The target is the alkaline phosphatase and chaperone DnaJ domain-containing protein fusion from bacteria.

Target sequence, possibly a single domain: MLPLLFTPVTKGSGGSGGSGGSGRDLRAELPLTLEEAFHGGERVVEVAGRRVSVRIPPGVREGSVIRVPGMGGQGNPPGDLLLVVRLLPH

Starting antibody Fv, numbered sequentially along each chain: VH: EVQLQQPGPVLVKPGASVRMSCKASGYDIAKSDMNWVKQSHGKSLEWIGIISPSLDYIKYNQKFKGKATLTVDTSSSTAYMELNSLTSEDSAVYYCTRTEQSSRTNEFKSYWGQGTSVTVSS VL: DVVLTQTPLSLPVNIGDQASISCKSTKSLQDINGKNFLDWYLQKPGQSPQLLIYLVSKRASGVPDRFSGSGSGTDFTLKISRVEAEDLGVYYCFQGIDTPTFGSGTKLEIK

This is the structural model for those sequences.
């Protein structure tokens, strides 16, 4: 089983501290089965200890980006979470 | 097999600092988040914070900000927590823990170290 | 901060009894899509906590089907249909919306 891997979107706004200012966007891979990608639906993901439900549009493709507002790095306003679809082999 | 190995009990003096380890095996520590949890005698569990090496991100419970410092050494597959300015209120068992989500089934699993008992003695 | 209050604090039972534990939250744990984010952990004597139930009602791997969870919003329940000796320990509910918090704990013990 392979856990989700998350990679920061922006350089230089590292995660230590997180006090004032705008939050940075976070970029993570979202592994989906072909069935999930074809039908769409809802997926719960955990990002930095927070769980969010995410709607998957039907027909998403390899490399599709799903933006989840406000679920990125902490700040005012918080950044967004960008989920990059990775299709699992059938 | 995923394992989180923590050291045995430690006795420390008030005002000192302590740094405890959480050695990870069975997965790549650089690609996962690590949480720390405090359990005081006769009290519930308290979340201290999370460190995410892949996101270059740390979040602390406000109660522990300034008290705890979380780091990860990816070359040794070890997470660390340092507690400073120790008082008797810091006496507790401290756990490292992680959650993983299966890519194919979306199931969650939780892994916990065995805990490090810290006793702050005057 | 979200406070999770469990009742009872202590639950003495006989083997084979049904057990029921309540968790009440000061804030709704339901998101805009209707999903509720509430987990249950068991800490057996001398052990670390272990995940029992996630997302209100989903059993973690290896958890027997005598454990069931239910609820929504602010009110959640864990039930054990027939208590076995291996079920003894302290049960905690848990939420991770903003600052993660654990419930006050319920000790399941034999009469």
């Amino acid at each position: 089983m392979l856990p989700l891997l998350f990679t920061p979107v922006t350089k230089g706004s590292g995660g230590s501290g997180g006090s004032g200012g705008s939050g940075r966007d976070l970029r993570a891979e979202l592994p989906l089965t072909l069935e999930e990608a074809f039908h769409g639906g809802e997926r719960v993901v955990e990002v930095a200890g927070r769980r969010v439900s995410v709607r998957i549009p039907p027909g998403v493709r390899e490399g599709s980006v799903i933006r989840v507002p406000g679920m990125g790095g902490q700040g005012n306003p918080p950044g967004d979470l960008l989920l990059v679809v990775r299709l699992l082999p059938h | 097999e995923v394992q989180l190995q923590q050291p045995g009990p430690v006795l420390v003096k008030p005002g000192a600092s302590v740094r405890m380890s959480c050695k990870a095996s069975g997965y790549d520590i650089a690609k996962s988040d690590m949480n720390w949890v405090k359990q005081s005698h006769g009290k519930s569990l308290e979340w201290i914070g999370i460190i995410s090496p892949s996101l270059d991100y740390i979040k602390y419970n406000q109660k522990f900000k300034g008290k705890a410092t979380l780091t990860v050494d990816t070359s040794s597959s070890t997470a660390y927590m340092e507690l400073n300015s120790l008082t008797s209120e810091d006496s507790a068992v401290y756990y490292c823990t992680r959650t993983e989500q299966s890519s194919r089934t979306n199931e969650f699993k939780s892994y916990w170290g065995q805990g490090t008992s810290v006793t702050v003695s005057s | 901060d979200v406070v999770l209050t469990q009742t009872p604090l202590s639950l003495p039972v006989n083997i084979g009894d049904q057990a029921s534990i309540s968790c009440k939250s000061t804030k709704s744990l339901q998101d805009i899509n209707g999903k509720n984010f509430l987990d249950w952990y068991l800490q057996k004597p001398g052990q670390s906590p272990q995940l029992l139930i996630y997302l209100v009602s989903k059993r973690a791997s290896g958890v027997p089907d005598r454990f069931s969870g239910s609820g929504s919003g602010t009110d959640f329940t864990l039930k054990i249909s027939r208590v076995e000796a291996e079920d003894l320990g302290v049960y905690y509910c848990f939420q991770g919306i903003d600052t993660p918090t654990f419930g006050s704990g319920t000790k399941l013990e034999i009469k």

All structures and binding outcomes here are computer predictions, not measurements.

## Mutant 1: heavy-chain D33W + D56I

Heavy-chain Asp33 grazes target Ala48 and Gly49, while heavy-chain Asp56 hydrogen-bonds through its backbone to target Arg24. The short version for D33W + D56I: likely much worse binding. No reliable bound structure emerges. Tryptophan may be too bulky here, but neither mutation can be singled out, and the starting design remains the parent sequence.

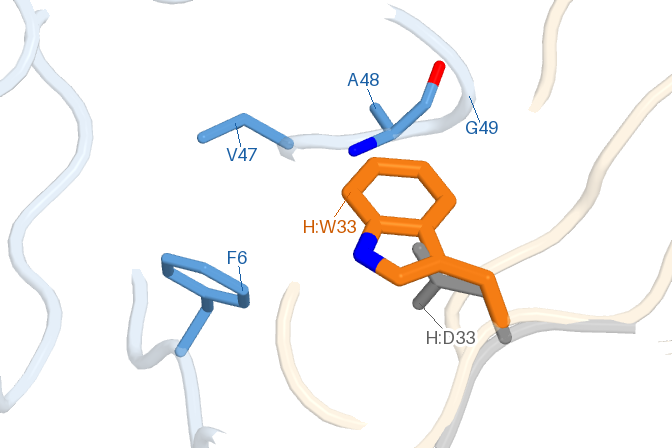
Heavy-chain D33W is overlaid on the parent pose, with the old side chain gray, the new one orange, and target Phe6, Val47, Ala48 and Gly49 blue. Each close-up shows one of several predicted models, with close polar atoms joined by dashes; the text counts only contacts that most of the models share.

## Mutant 2: light-chain D31V + D39T

Light-chain Asp31 hydrogen-bonds to target Ser53, and light-chain Asp39 forms a salt bridge with target Arg51. Introduced into the binder, D31V + D39T gives a predicted affinity that is severely compromised. The complex cannot be modelled with confidence. Valine's side chain cannot hydrogen-bond and threonine has no charge, so either loss could be responsible.

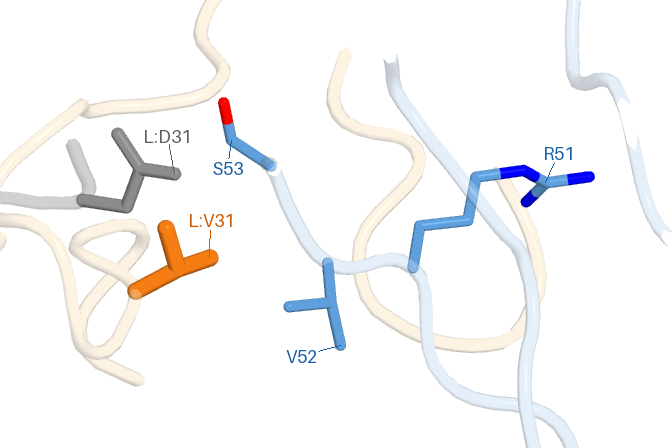
Light-chain D31V is shown beside target Arg51, Val52 and Ser53.

## Mutant 3: heavy-chain D33V + K109M

Heavy-chain Asp33 lies at the edge of target Ala48 and Gly49, and heavy-chain Lys109 rests against target Met1. The binding outlook for D33V + K109M is likely strongly negative. Branched, nonpolar valine may fit poorly, but without a dependable structure the cause stays open.

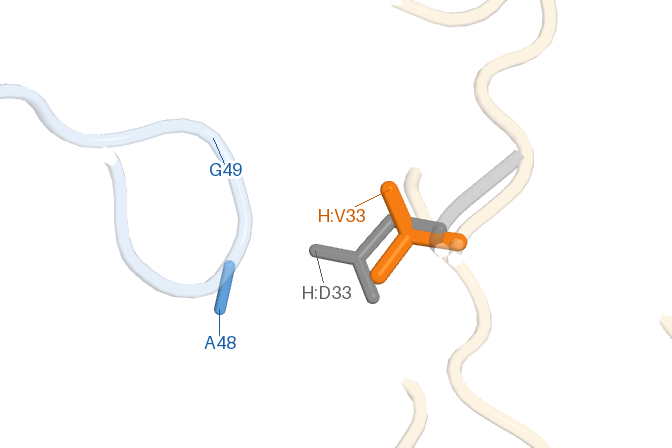
Heavy-chain D33V is overlaid on the parent pose near target Ala48 and Gly49.

## Mutant 4: heavy-chain Q101D

Heavy-chain Gln101, in CDR-H3, hydrogen-bonds to the backbone of target Val44. Consider Q101D, which is predicted to worsen binding. Aspartate finds no lasting partner, the binder shifts, and contacts with target Met1, Leu2 and Phe6 are lost. A shorter side chain that cannot donate a hydrogen bond probably fails to anchor the loop.

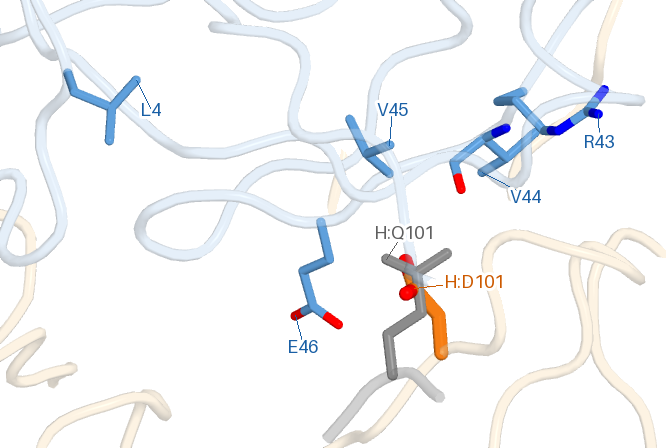
Heavy-chain Q101D is shown with target Leu4 and Arg43 through Glu46.

## Mutant 5: heavy-chain D56N

Heavy-chain Asp56, in CDR-H2, uses its backbone to bond with target Arg24. The short version for D56N: likely no change in binding. Asparagine keeps that bond, which suggests the negative charge is dispensable. Neutral mutations are not carried forward, so the parent sequence stands.

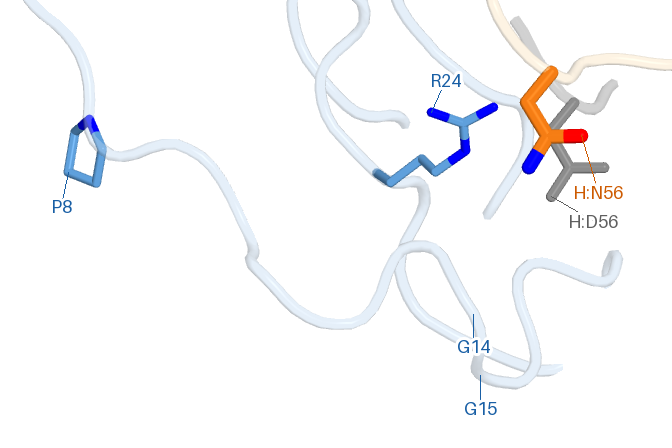
Heavy-chain D56N is shown near target Pro8, Gly14, Gly15 and Arg24.

## Mutant 6: light-chain D31H

Light-chain Asp31, a CDR-L1 hydrogen-bonding partner of target Ser53, now changes alone. Introduced into the binder, D31H gives a computed affinity that is sharply reduced. No trustworthy pose results. Together with mutant 2, this suggests a need for a compact hydrogen-bond acceptor, which neither histidine nor valine meets.

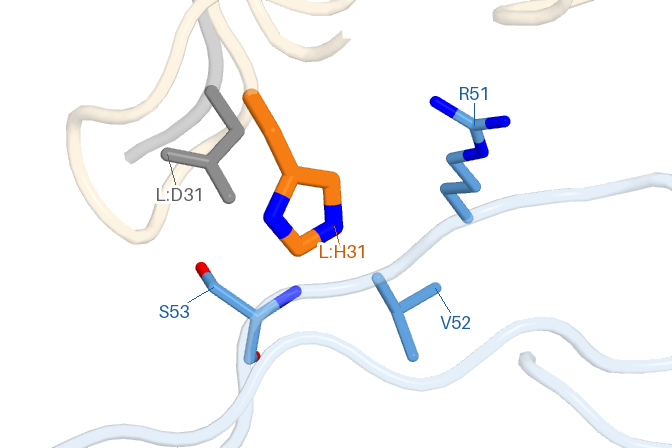
Light-chain D31H is overlaid on the parent pose beside target Arg51, Val52 and Ser53.

## Mutant 7: heavy-chain I50L + R104N

Heavy-chain Ile50 touches target Ala48, while heavy-chain Arg104 lies against target Leu88 and bonds to the backbone of target Pro89. The binding outlook for I50L + R104N is likely neutral. Leucine preserves the Ala48 contact, whereas asparagine only brushes target Thr33. New contacts from heavy-chain Tyr57 to target Gly73 and Gln74 may offset the losses.

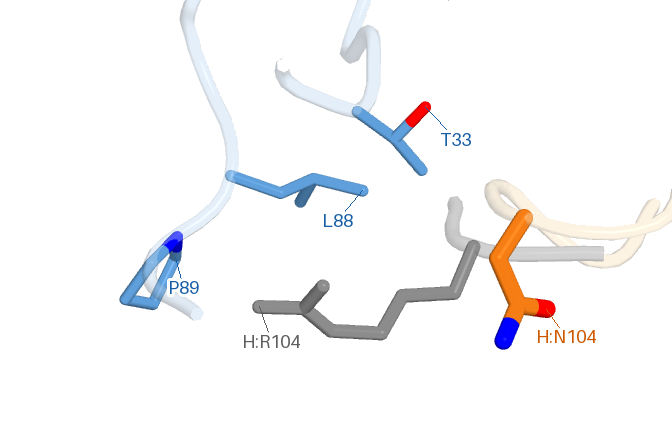
Heavy-chain R104N is shown with target Thr33, Leu88 and Pro89.

## Mutant 8: heavy-chain N106T

Heavy-chain Asn106, in CDR-H3, hydrogen-bonds to target Glu36 and Arg43. Consider N106T, which is expected to leave binding about the same. Threonine still leans against Arg43 but makes neither bond. Such bonds may add little when water can satisfy the same polar groups.

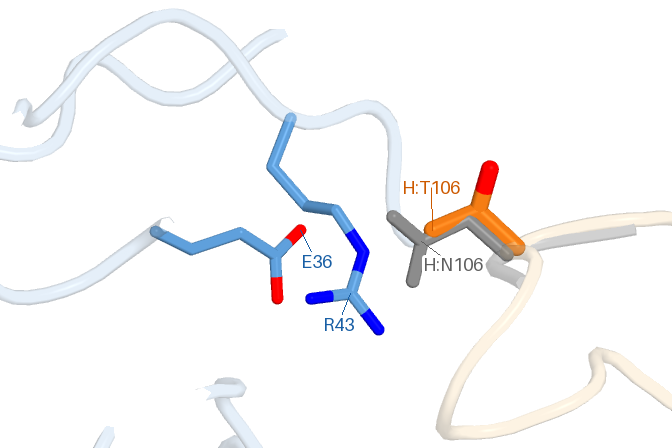
Heavy-chain N106T is shown with target Glu36 and Arg43.

## Mutant 9: light-chain Y54D

Light-chain Tyr54, a framework residue, makes glancing contact with target Arg51. The short version for Y54D: likely unchanged binding. Aspartate forms a salt bridge with Arg51, but that arginine already pairs with light-chain Asp39. The added attraction may only repay the cost of stripping water from another charge.

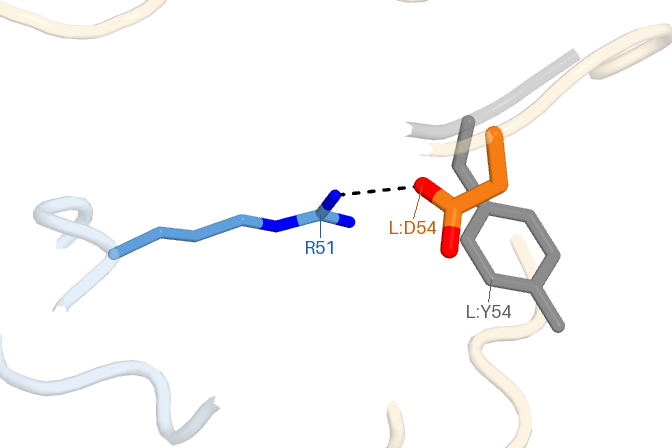
Light-chain Y54D is shown beside target Arg51.

## Mutant 10: light-chain F37L

Light-chain Phe37, in CDR-L1, covers target Val44, Arg51 and Val52. Introduced into the binder, F37L gives a predicted affinity that is conserved. Leucine gives up only Val52, and light-chain Gly96 gains a backbone bond with target Arg51. A smaller hydrophobic side chain appears adequate, and the parent sequence is still the starting design.

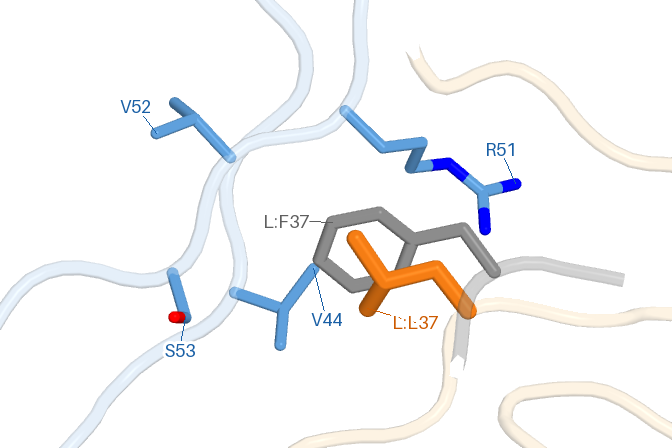
Light-chain F37L is shown against target Val44, Arg51, Val52 and Ser53.

## Mutant 11: light-chain G96N

Light-chain Gly96, in CDR-L3, scarcely reaches target Gly49 and Arg50. Consider G96N, which is predicted to improve binding. Asparagine hydrogen-bonds to target Glu46 and the Gly49 backbone, and lies against target Arg51, pairing with it backbone to backbone. It probably helps by filling unused space with an amide suited to these polar neighbours. This mutant becomes the parent sequence.

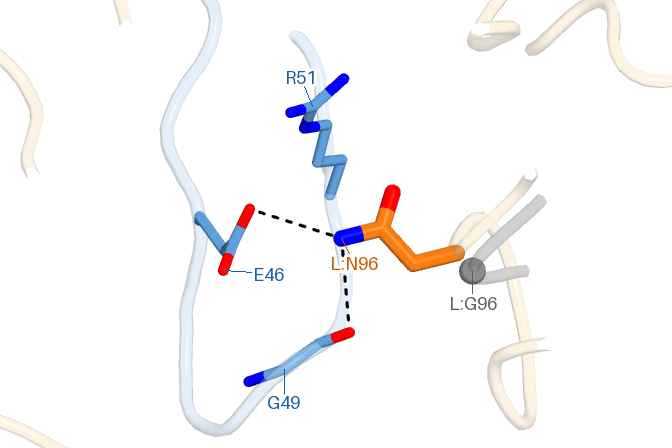
Light-chain G96N is shown among target Glu46, Gly49 and Arg51.

## Mutant 12: light-chain K35F + I97R

Light-chain Lys35 forms a salt bridge with target Glu42 and touches target Ser53, while light-chain Ile97 skims target Arg50 and Arg51. The binding outlook for K35F + I97R is likely positive. Phenylalanine spreads across target Glu42, Val44 and Ser53, and the new arginine's backbone bonds to target Arg50. Burying surface under a ring may outweigh the salt bridge, although the two mutations cannot be judged separately. Both join the parent sequence.

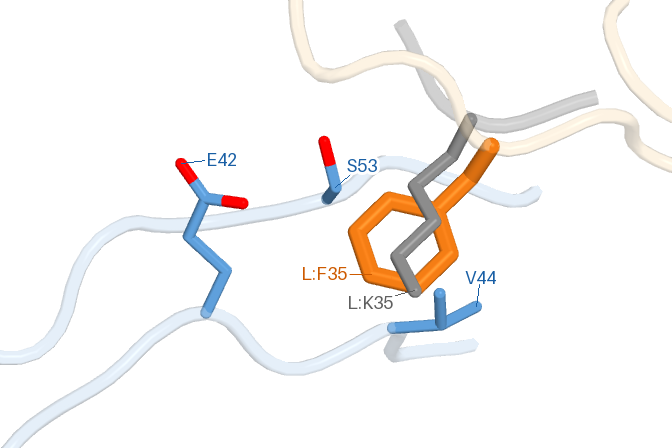
Light-chain K35F is shown against target Glu42, Val44 and Ser53.

## Mutant 13: heavy-chain Q101K + light-chain F37E

Heavy-chain Gln101 bonds to the backbone of target Val44, and light-chain Phe37 covers target Val44, Arg51 and Val52. The short version for Q101K + F37E: likely far worse binding. Lysine keeps the backbone bond, but glutamate trades the ring's packing for a salt bridge with target Arg50, and the binder moves. Placing a charge where phenylalanine and leucine both serve is a plausible cause, though lysine may contribute.

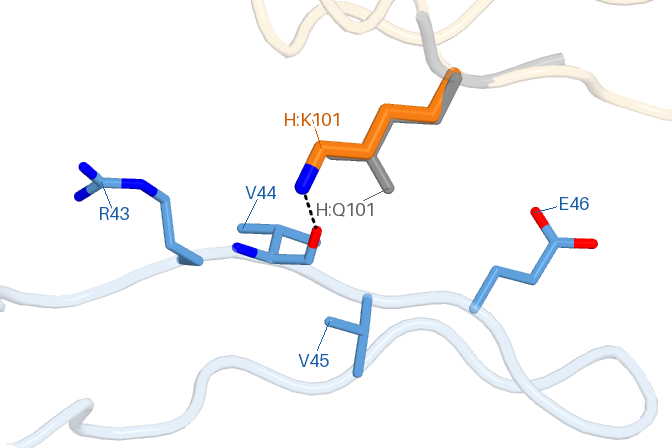
Heavy-chain Q101K is shown alongside target Arg43 through Glu46.

## Mutant 14: heavy-chain D33S + Y57I

Heavy-chain Asp33 now hydrogen-bonds to the backbone of target Ala48, while heavy-chain Tyr57 contacts target Leu26, Ala48 and Gln74. Introduced into the binder, D33S + Y57I gives a modelled affinity that is improved. Serine has no persistent contact and isoleucine keeps only Ala48, so local contacts do not explain the gain. Elsewhere, heavy-chain Glu100 and Gln101 engage target Pro3 and Leu4, respectively, perhaps because the smaller residues let CDR-H3 settle differently. Both mutations enter the parent sequence.

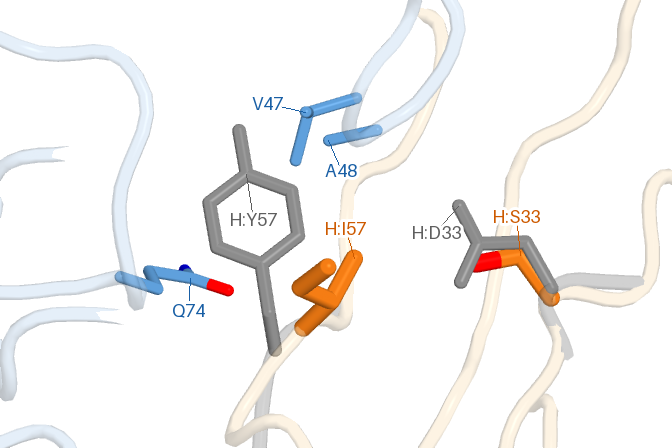
Heavy-chain D33S + Y57I is shown near target Val47, Ala48 and Gln74, with the earlier binder overlaid on the new pose.

## Mutant 15: heavy-chain S103Y + S110T

Heavy-chain Ser103 hydrogen-bonds with target Leu2 and Arg43 and nestles against target Leu4 and Pro31; heavy-chain Ser110 has no stable target partner. The binding outlook for S103Y + S110T is likely strongly negative. Tyrosine adds packing with target Pro3 and Leu30 but loses the bonds to the Leu2 backbone, and heavy-chain Arg104 leaves target Pro31. Crowding by the ring seems likely, though threonine, still out of contact, could alter the loop.

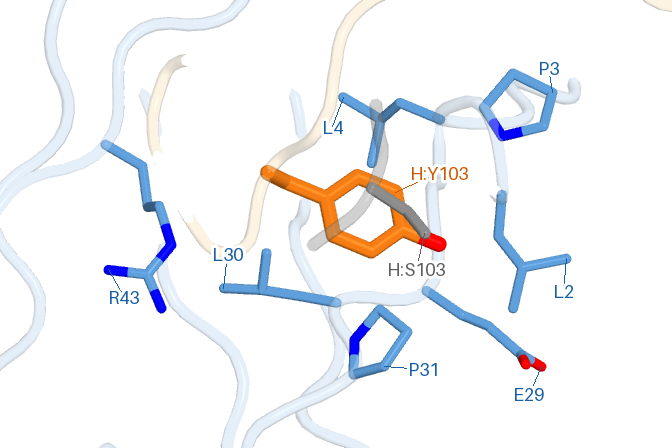
Heavy-chain S103Y is shown among target Leu2, Pro3, Leu4, Leu30, Pro31 and Arg43.

## Mutant 16: heavy-chain S102Y + E107L

Heavy-chain Ser102 and Glu107 both rest against target Met1. Consider S102Y + E107L, which is predicted to weaken binding. Tyrosine bonds to target Arg43 instead, leucine makes no consistent contact, and the shifted binder loses the packing of heavy-chain Leu55 against target Phe6 and Leu26. Releasing Met1 and this hydrophobic patch probably costs more than the new contacts return.

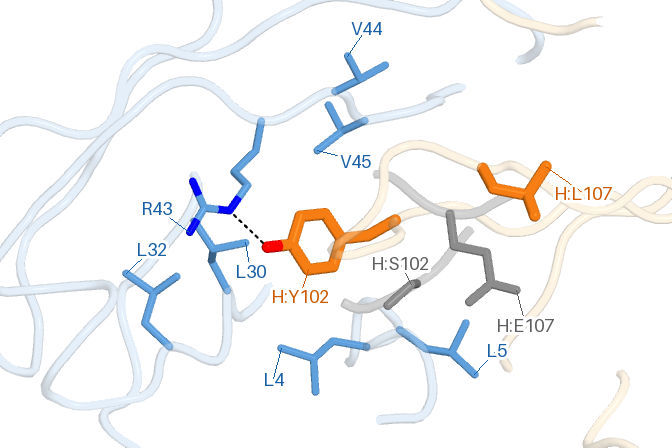
Heavy-chain S102Y + E107L is shown with target Leu4, Leu30, Arg43 and Val44.

## Mutant 17: heavy-chain L55Y + T99S

Heavy-chain Leu55 sits among target Phe6, Thr7 and Leu26, and heavy-chain Thr99 presses against target Glu46. The short version for L55Y + T99S: likely worse binding. The pose changes, tyrosine keeps Leu26 but exchanges Phe6 and Thr7 for target Ala48, and serine hardly reaches Glu46. A poorer fit at either site could explain the decline, and the parent sequence is retained.

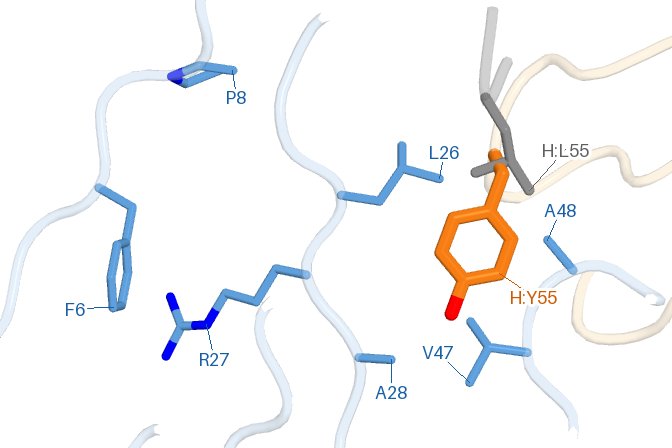
Heavy-chain L55Y is shown near target Phe6, Pro8, Leu26 and Ala48.

## The final design

The best design is mutant 14, which carries heavy-chain D33S + Y57I and light-chain K35F + G96N + I97R. It is predicted to bind far better than the starting design, and its interface is modelled with confidence.

Final sequence: VH: EVQLQQPGPVLVKPGASVRMSCKASGYDIAKSSMNWVKQSHGKSLEWIGIISPSLDIIKYNQKFKGKATLTVDTSSSTAYMELNSLTSEDSAVYYCTRTEQSSRTNEFKSYWGQGTSVTVSS VL: DVVLTQTPLSLPVNIGDQASISCKSTKSLQDINGFNFLDWYLQKPGQSPQLLIYLVSKRASGVPDRFSGSGSGTDFTLKISRVEAEDLGVYYCFQNRDTPTFGSGTKLEIK

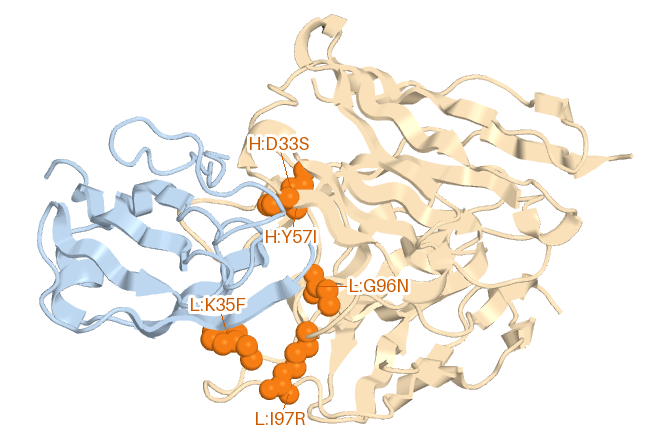
The whole final complex shows the target in pale blue, the binder in pale orange, and side chains that differ from the start as orange spheres.

## What this target wants from a binder

The predictions favor a light chain that grips the target strands between Glu42 and Ser53. Light-chain Asp31 supplies a compact acceptor for target Ser53, while light-chain Asn96, the only gain traced to a single mutation, links target Glu46, Gly49 and Arg51. Light-chain Asp39 counters the charge of that arginine, though its importance is not tested alone. Over target Val44, the predictions favor hydrophobic cover: phenylalanine or leucine at light-chain position 37, and light-chain Phe35, introduced together with Arg97.

In the heavy chain, they favor Gln101 and Ser103 for hydrogen bonds to the target backbone, Ser102 and Glu107 beside target Met1, Leu55 against target Phe6 and Leu26, and the smaller pair Ser33 and Ile57. Most of these preferences rest on paired mutations. Heavy-chain positions 50, 56, 104 and 106 tolerate the milder replacements tried.

The clearest changes to avoid are replacing light-chain Asp31 and shortening heavy-chain Gln101 to aspartate. More tentatively, the predictions disfavor a negative charge at light-chain position 37 and large aromatic rings at heavy-chain positions 33, 55, 102 and 103. Overall, they favor close fit and hydrogen bonds to the target backbone over added salt bridges.